The target is a bacterial NusB/RsmB/TIM44 domain-containing protein, or one domain of it: MPETKAAVKDKKPSKNARKSAARLVAAQLVYEYFLTKTPLAELAADYQYNRVNTPIDEEGEDKMVPADIIMLKHILDTVAVQEKVLTDLVQGQRMNKNKEPELLLEAIMLCAAAELFTSADQGIDKPIIINDYLHVTRAFFDDNEVHFVNGTLDSIAKLLS

The starting design is a helical minibinder of 89 residues: MDEKFVKALRNFFLFAKELKKLRREEDEEYIIGNGAMLLAYTAERLGEDPEEVIEAAKKLAEESDDELVKKGFKILESFLKRIERRKRR

Predicted complex (target, then binder):
């Protein structure tokens, strides 16, 4: 058997990096929807055509990892079609019902609920979805919020099983 | 400025301050860049004056000596200016 050098570094983002970016961007676009009332379909199109290849440094070569557009649109379409169902699901299963969550945290949980809701159709295990959204949560929040999100999403996943 | 936007702007800098705890150095510019781009486009959609947004963001960023907070402000300022230049054509 010939030896392969497939481990040679490649600067192109991996499929997993693009999927992680899609989850992060989905949460951020739902957050923008909360702030502006702009329809999610419009925000998704704006990301795809205007934002996805925007360099961080105007004069540099540093680029943000592009989101997997298919996954991004799937998450946002699910949120848009099922917003009331998913909002009620998140509200019904959250650990502390006396305090309104921060809007970005609500956006993260809404996107996660959308993926949990469609997980069987997408062939993605629910624990994998939860873990990935905990990584998104850790990007913006400390351990207290991560624990809150984990408990809420675990409760949602058990309910949907 | 819109009250929810002011809160979002403040939360962006709080997020930048906490990001170093996550030990994801390769992802720092990605996360901060997406957050800054989000705020800049949100400000445009709300019709907020980019100069006024920059002034408010500068005041918030100056509350910390954190390097990632300073970087977040510079990226946000850059996106606001790039969006404004596109509109002036």
């Amino acid at each position: 058997m010939p030896e392969t050098k497939a481990a040679v570094k490649d600067k192109k983002p991996s499929k997993n990096a693009r999927k992680s970016a899609a989850r992060l961007v989905a949460a951020q676009l739902v957050y923008e929807y909360f702030l502006t009332k702009t329809p999610l379909a419009e925000l998704a199109a704006d990301y795809q055509y205007n934002r996805v290849n925007t360099p961080i440094d105007e004069e540099g070569e540093d680029k943000m990892v592009p989101a997997d557009i298919i996954m991004l649109k799937h998450i946002l379409d699910t949120v848009a079609v099922q917003e009331k169902v998913l909002t009620d699901l998140v509200q019904g299963q959250r650990m502390n019902k006396n305090k309104e969550p921060e809007l970005l945290l609500e956006a993260i949980m809404l996107c996660a609920a959308a993926e949990l809701f469609t997980s069987a159709d997408q062939g993605i295990d629910k624990p994998i979805i939860i873990n990935d959204y905990l990584h998104v949560t850790r990007a913006f929040f400390d351990d207290n919020e991560v624990h809150f999100v984990n408990g809420t999403l675990d409760s949602i996943a058990k309910l949907l099983s | 400025m819109d009250e929810k936007f002011v809160k979002a702007l403040r939360n962006f800098f709080l997020f930048a301050k906490e990001l170093k705890k996550l030990r994801r150095e390769e992802d720092e510019e990605y996360i901060i860049g997406n957050g800054a781009m989000l705020l800049a486009y949100t400000a445009e959609r709300l019709g907020e004056d980019p100069e006024e947004v920059i002034e408010a963001a500068k005041k918030l960023a100056e509350e910390s000596d954190d390097e990632l907070v300073k970087k977040g402000f510079k990226i946000l300022e850059s996106f606001l200016k790039r969006i404004e230049r596109r509109k002036r054509r």

The site mixes nonpolar patches, around target M64 and V65 and around target A139 and F140, with charged residues such as target E32 and R51. In the starting model, binder helix 2 supplies much of the interface, helix 1 covers the target F140 patch, and helix 4 meets the loop bearing target T54 and I56. All structures and binding effects described here are computed, and none has been checked by experiment.

The first variant, L22->N, replaces a helix 1 leucine that rests on target R138 and A139. The modelled interaction is essentially unchanged, so the starting design remains the reference, the best design so far. The asparagine only grazes target D143, which suggests that the leucine's packing contributes little.

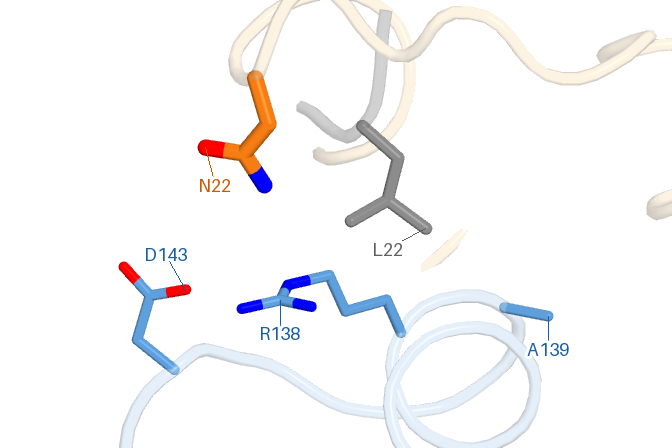
L22->N beside target R138, A139 and D143, with the old side chain in gray, the new one in orange and target residues in blue. The close-ups each come from a single predicted structure, whose polar contacts are dashed; a bond that most other predictions lack is treated as absent in the text.

I31->A/L46->A/I75->V shortens three nonpolar side chains. On helix 2, I31 touches target A139 and F140 and L46 touches target T36, while I75 on helix 4 meets target I56. The calculation strongly disfavors the variant and yields no reliable bound arrangement. Lost hydrophobic packing is a plausible cause, though it cannot be assigned to one position.

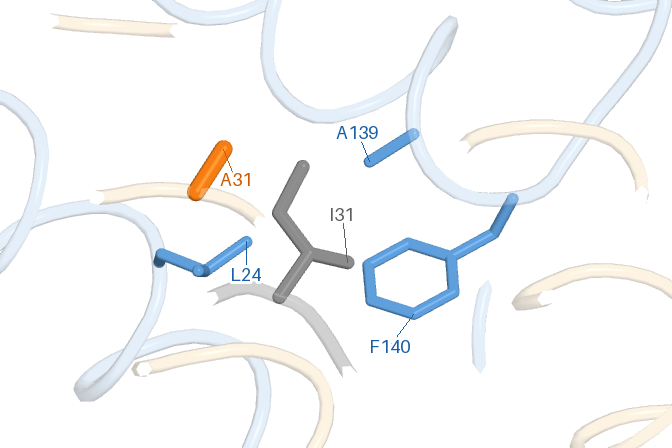
I31->A with target L24, A139 and F140.

In R24->F/Y41->F/I75->T, the old residues are a loop arginine that brushes target H135, a helix 2 tyrosine lying against target R51, and the isoleucine on target I56. Together the mutations are predicted to destabilize the complex. The binder's placement becomes uncertain, so contacts cannot show whether the lost charge, the missing hydroxyl or the more polar threonine matters.

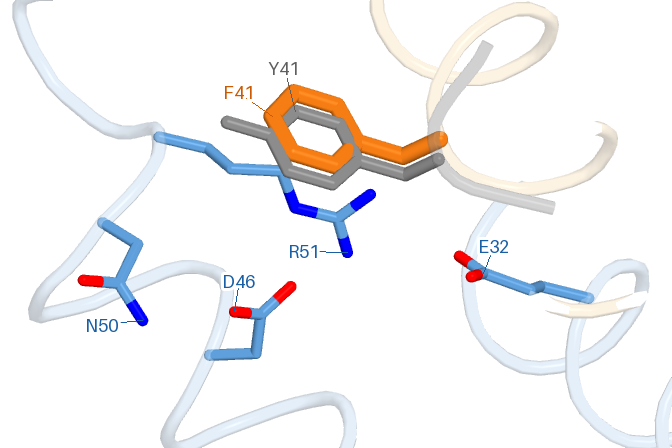
Y41->F with target E32, D46, N50 and R51.

Y30->I/M37->N/F79->Y alters helices 2 and 4. Binder Y30 hydrogen bonds to the backbone of target A21 and sits against target A21, L24, M64 and V65. Binder M37 touches target R51 and M64, and binder F79 touches target T54. The modelled interaction gets weaker, and no dependable pose emerges. Reduced nonpolar cover over target M64 is one possible reason.

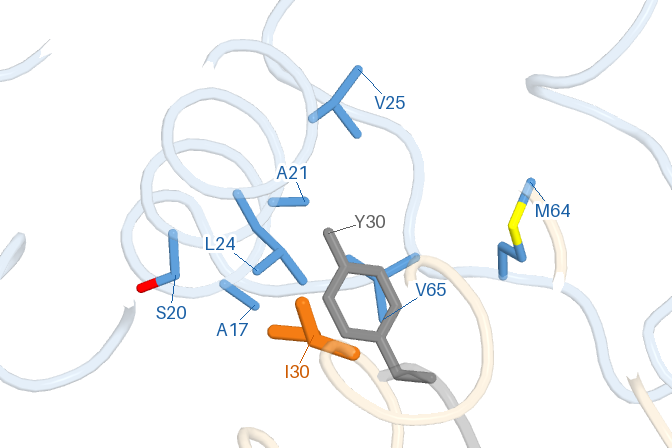
Y30->I among target A17, S20, A21, L24, V25, M64 and V65.

L46->E puts a carboxylate in place of the helix 2 leucine that contacts target T36. The calculation favors it, and it becomes the reference. The glutamate hydrogen bonds to target Y31 and lies against target Y31 and L35. The whole binder also shifts: its N11 reaches target F141, its F12 forms a backbone-to-backbone hydrogen bond with target A139, and its D27 bonds to the backbone of target S14. In exchange, binder R45 leaves target L43, and binder R82 loses its bond to the backbone of target I56. A carboxylate is a good partner for a tyrosine hydroxyl, but the gain may owe as much to the new pose.

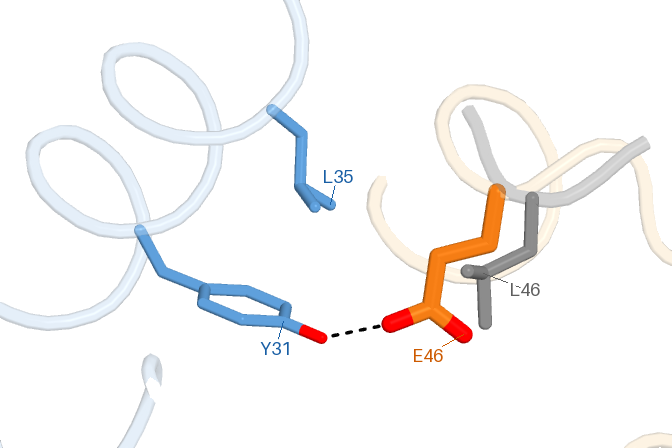
L46->E with target Y31 and L35, the old binder superimposed on the new pose.

E29->R reverses the charge of a helix 2 residue that has no lasting target contact in the reference. The mutation is predicted to destabilize the complex greatly. The model no longer settles on a binding mode, and the contacts offer no explanation.

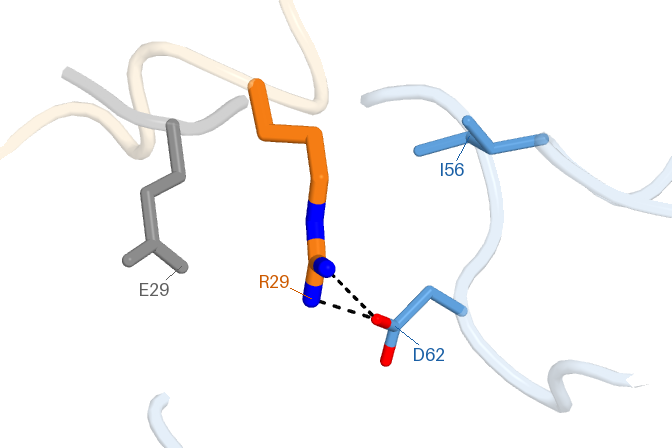
E29->R with target I56 and D62.

I31->P/L38->Q/I83->V changes two contacts on helix 2: I31, now against target A17, S20 and A21, and L38, against target L24, V25 and Q28. Binder I83, on helix 4, has no consistent partner. The modelled interaction gets much weaker. The proline touches target S20, A21 and V65, the glutamine touches target L24, Q28 and F140, and the valine remains unengaged. Binder D27 loses its hydrogen bonds to target S14 and its contact with target A17. Proline may distort the helix, while glutamine brings an amide into largely nonpolar surroundings, and either could be costly.

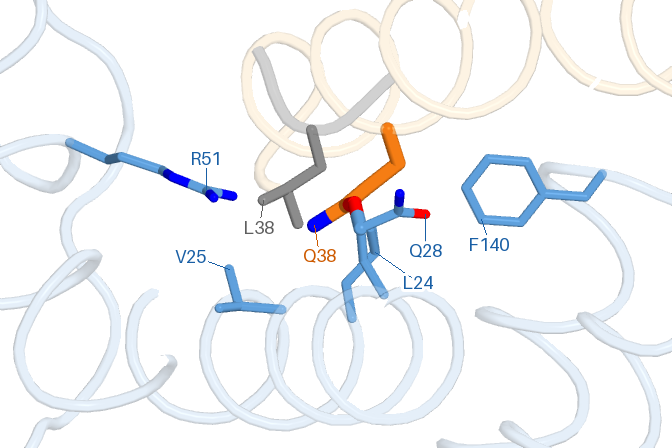
L38->Q with target L24, V25, Q28, R51 and F140.

Y30->E replaces a ring that now nestles among target P13, A17, R18, A21 and V65 and hydrogen bonds to the backbone of target V65, P66 and A67. This variant is heavily disfavored by the calculation, which cannot place it with confidence. A charged group probably pays too much to shed water in this mostly nonpolar pocket, and it cannot reproduce the ring's packing.

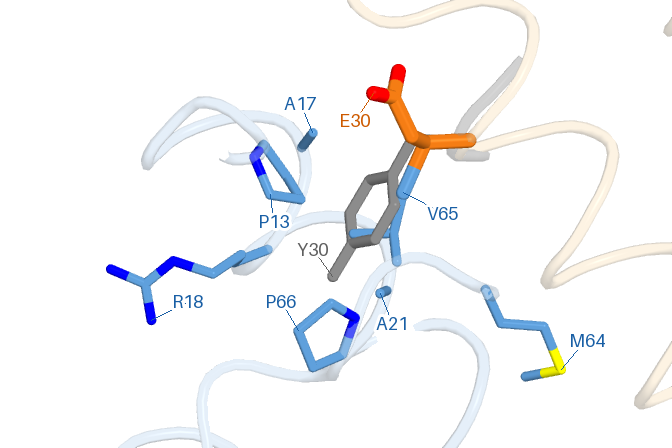
Y30->E among target P13, A17, R18, A21, M64, V65 and P66.

R45->K/R82->H/R86->Y exchanges three arginines. On helix 2, R45 forms a salt bridge with target E32, touches target T36 and lies near the like charge of target R51. On helix 4, R82 contacts target T54 and P55, bonding to the latter's backbone, while R86 has no regular contact. The variant is predicted to stabilize the complex, and all three mutations are carried forward. The lysine touches target E32 without the salt bridge, the histidine hydrogen bonds to target N50 and T54, and the tyrosine skims target N50. The histidine's bonds could explain the gain, but its effect is not isolated.

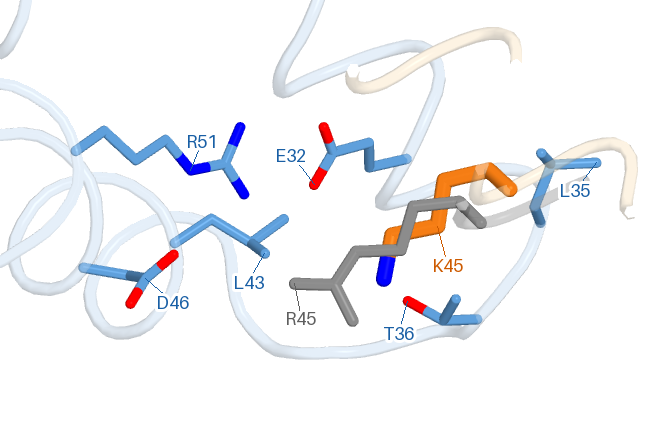
R45->K with target E32, L35, T36, L43, D46 and R51.

Y30->L/F79->Y changes the tyrosine in the pocket around target A21 and V65, along with the helix 4 phenylalanine on target T54 and M64. The modelled interaction gets much stronger, making this the new reference. The leucine keeps the pocket's packing partners without the backbone hydrogen bonds. Binder Y79 retains the phenylalanine's contacts and adds hydrogen bonds to the backbone of target R51 and T54. Elsewhere, binder A8, R23 and N34 gain contacts with target F140, S20 and V25, respectively, while helix 2 gives up some packing against target A17, A21 and L24.

The pocket seems to need nonpolar bulk more than hydrogen bonds, and the target loop offers backbone partners for a hydroxyl. Neither mutation earns sole credit, however. F79->Y also appears in the disfavored Y30->I/M37->N/F79->Y, so its companions matter.

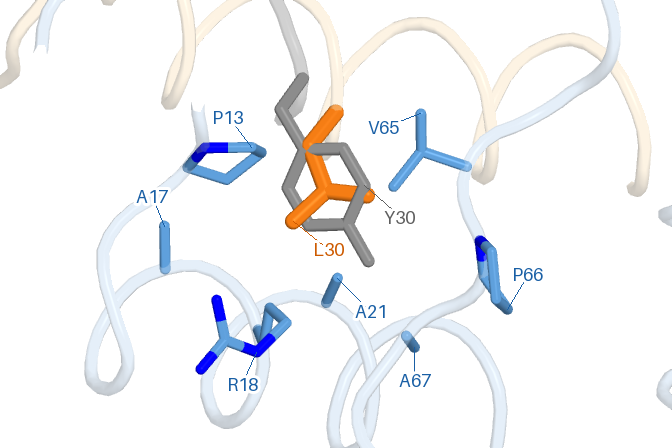
Y30->L among target P13, A17, R18, A21, V65, P66 and A67.

N11->F/R24->Q/E46->W acts on three hydrogen-bonding residues. On helix 1, N11 bonds to target D142 and the backbone of target F140. Binder R24 bonds to the backbone of target K12, and binder E46 to target Y31. The calculation disfavors the combination by a wide margin and leaves its pose unresolved. Large aromatic groups at binder positions 11 and 46 probably sacrifice polar pairings and may crowd the interface.

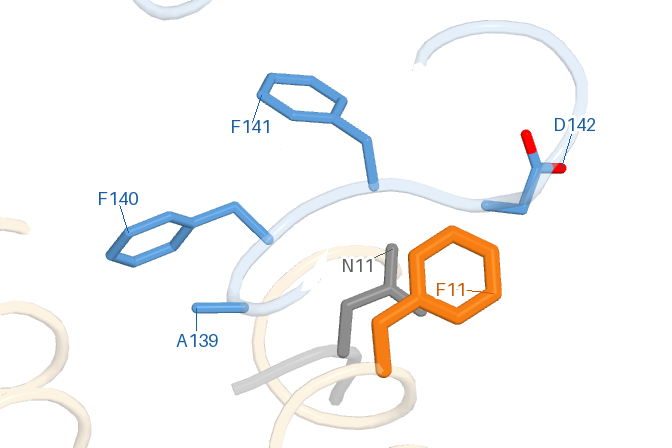
N11->F with target A139, F140, F141 and D142.

E29->R/L30->E/L38->Q falls entirely on helix 2, where E29 has no stable partner, L30 fills the pocket, and L38 now meets target V25, Q28, L29 and R51. A large destabilization is predicted. In a shifted pose, the glutamate keeps only target A17 and V65, the glutamine touches target Q28 and F140, and the arginine stays unpaired. Helix 1 loses contacts with target E102, A139 and D142, although binder K71 gains a salt bridge to target D62. As in earlier variants, polar groups at binder positions 30 and 38 appear to be poor substitutes for hydrophobic packing.

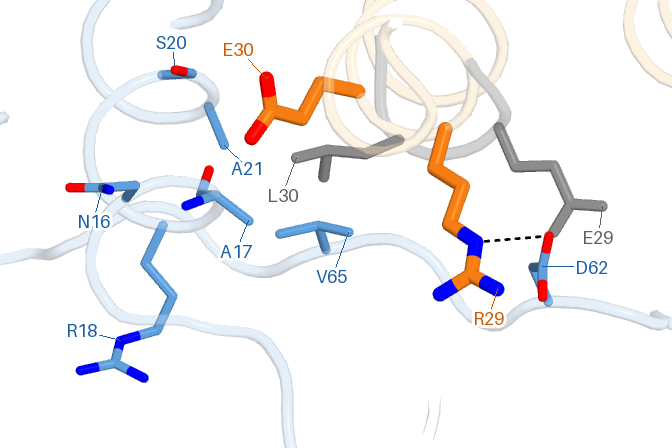
L30->E and E29->R with target N16, A17, R18, S20, A21, D62 and V65, the old binder superimposed on the new pose.

E28->S/E29->R/K45->R replaces two helix 2 glutamates that lack persistent contacts, plus the lysine that now rests on target T36. The variant is favored by the calculation and becomes the reference. Binder R45 regains its salt bridge to target E32, while the other two residues still make no steady contact. The bridge or the altered charge of the helix might contribute. Since E29->R alone is strongly disfavored in an earlier reference, its effect seems to depend on the surrounding sequence.

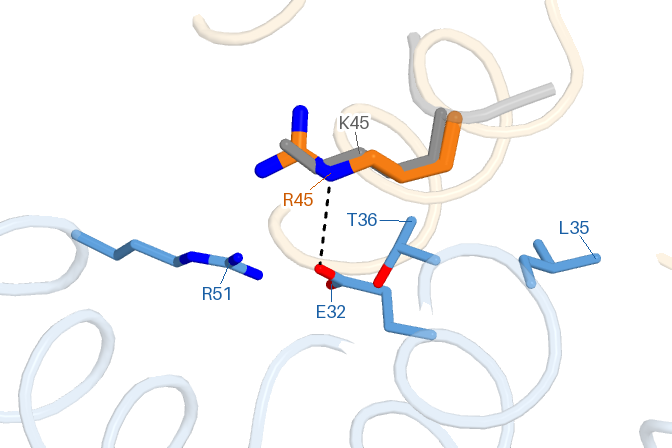
K45->R with target E32, L35, T36 and R51.

F12->V/F15->V/Y79->A swaps three aromatic residues for smaller ones. On helix 1, F12 shares a backbone hydrogen bond with target A139, and F15 covers target R138 and A139. Binder Y79 bonds to the backbone of target R51 and lies against target T54, I56 and M64. The modelled interaction becomes far weaker, with no well-defined pose. The rings probably support packing on both flanks of helix 2, and perhaps the binder's own fold.

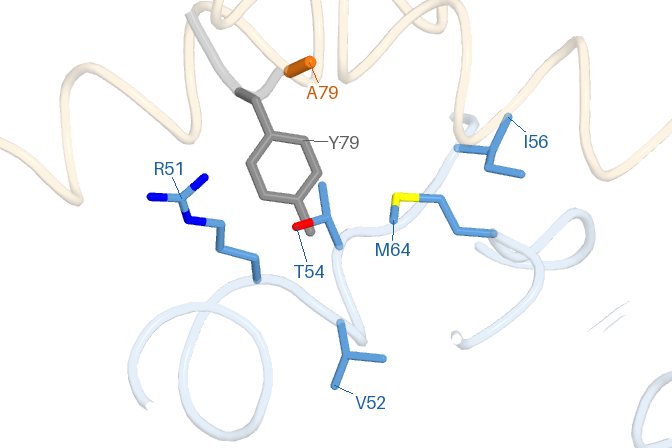
Y79->A with target R51, V52, T54, I56 and M64.

R45->K, on its own, changes the arginine that pairs with target E32 and touches target T36. The calculation is about indifferent, and the reference keeps arginine. The lysine contacts only target T36, so the salt bridge appears dispensable. It is therefore an unlikely explanation for the gain from E28->S/E29->R/K45->R, which the contacts leave unexplained.

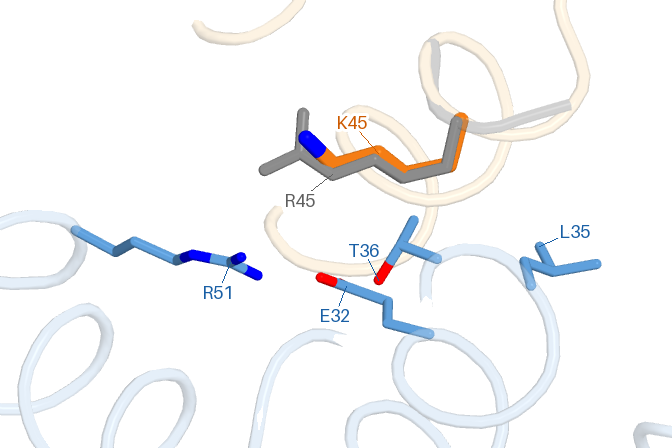
R45->K with target E32, L35, T36 and R51.

The best design overall carries E28->S/E29->R/Y30->L/L46->E/F79->Y/R82->H/R86->Y: MDEKFVKALRNFFLFAKELKKLRREEDSRLIIGNGAMLLAYTAEREGEDPEEVIEAAKKLAEESDDELVKKGFKILESYLKHIERYKRR

Its interface is modelled with confidence, and the calculation strongly favors it over the starting design.

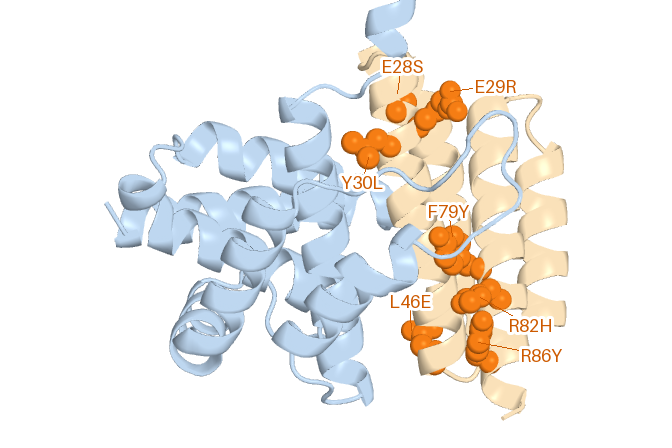
The whole final complex, with the target in pale blue, the binder in pale orange and side chains that differ from the start as orange spheres.

The predictions favor a binder whose helix 2 presents nonpolar side chains to the target: leucine at position 30 in the pocket formed by target P13, A17, R18, A21 and V65, isoleucine at 31 against target A21, and leucine at 38 against target V25 and L29. Farther along that helix they favor glutamate at 46, paired with target Y31, the only gain traced to a single mutation. On the flanks, where the evidence comes from combined mutations, they favor binder Y79 and H82 against the target T54 loop, and retaining binder N11, F12 and F15 beside target A139 and F140.

Binder position 45 accepts arginine or lysine, and position 22 tolerates asparagine in the starting pose. The predictions argue against glutamate at binder position 30, against E29->R on its own, and against combinations that put proline or alanine at 31, glutamine at 38, bulky rings at 11 and 46, or small residues in place of the flanking aromatics.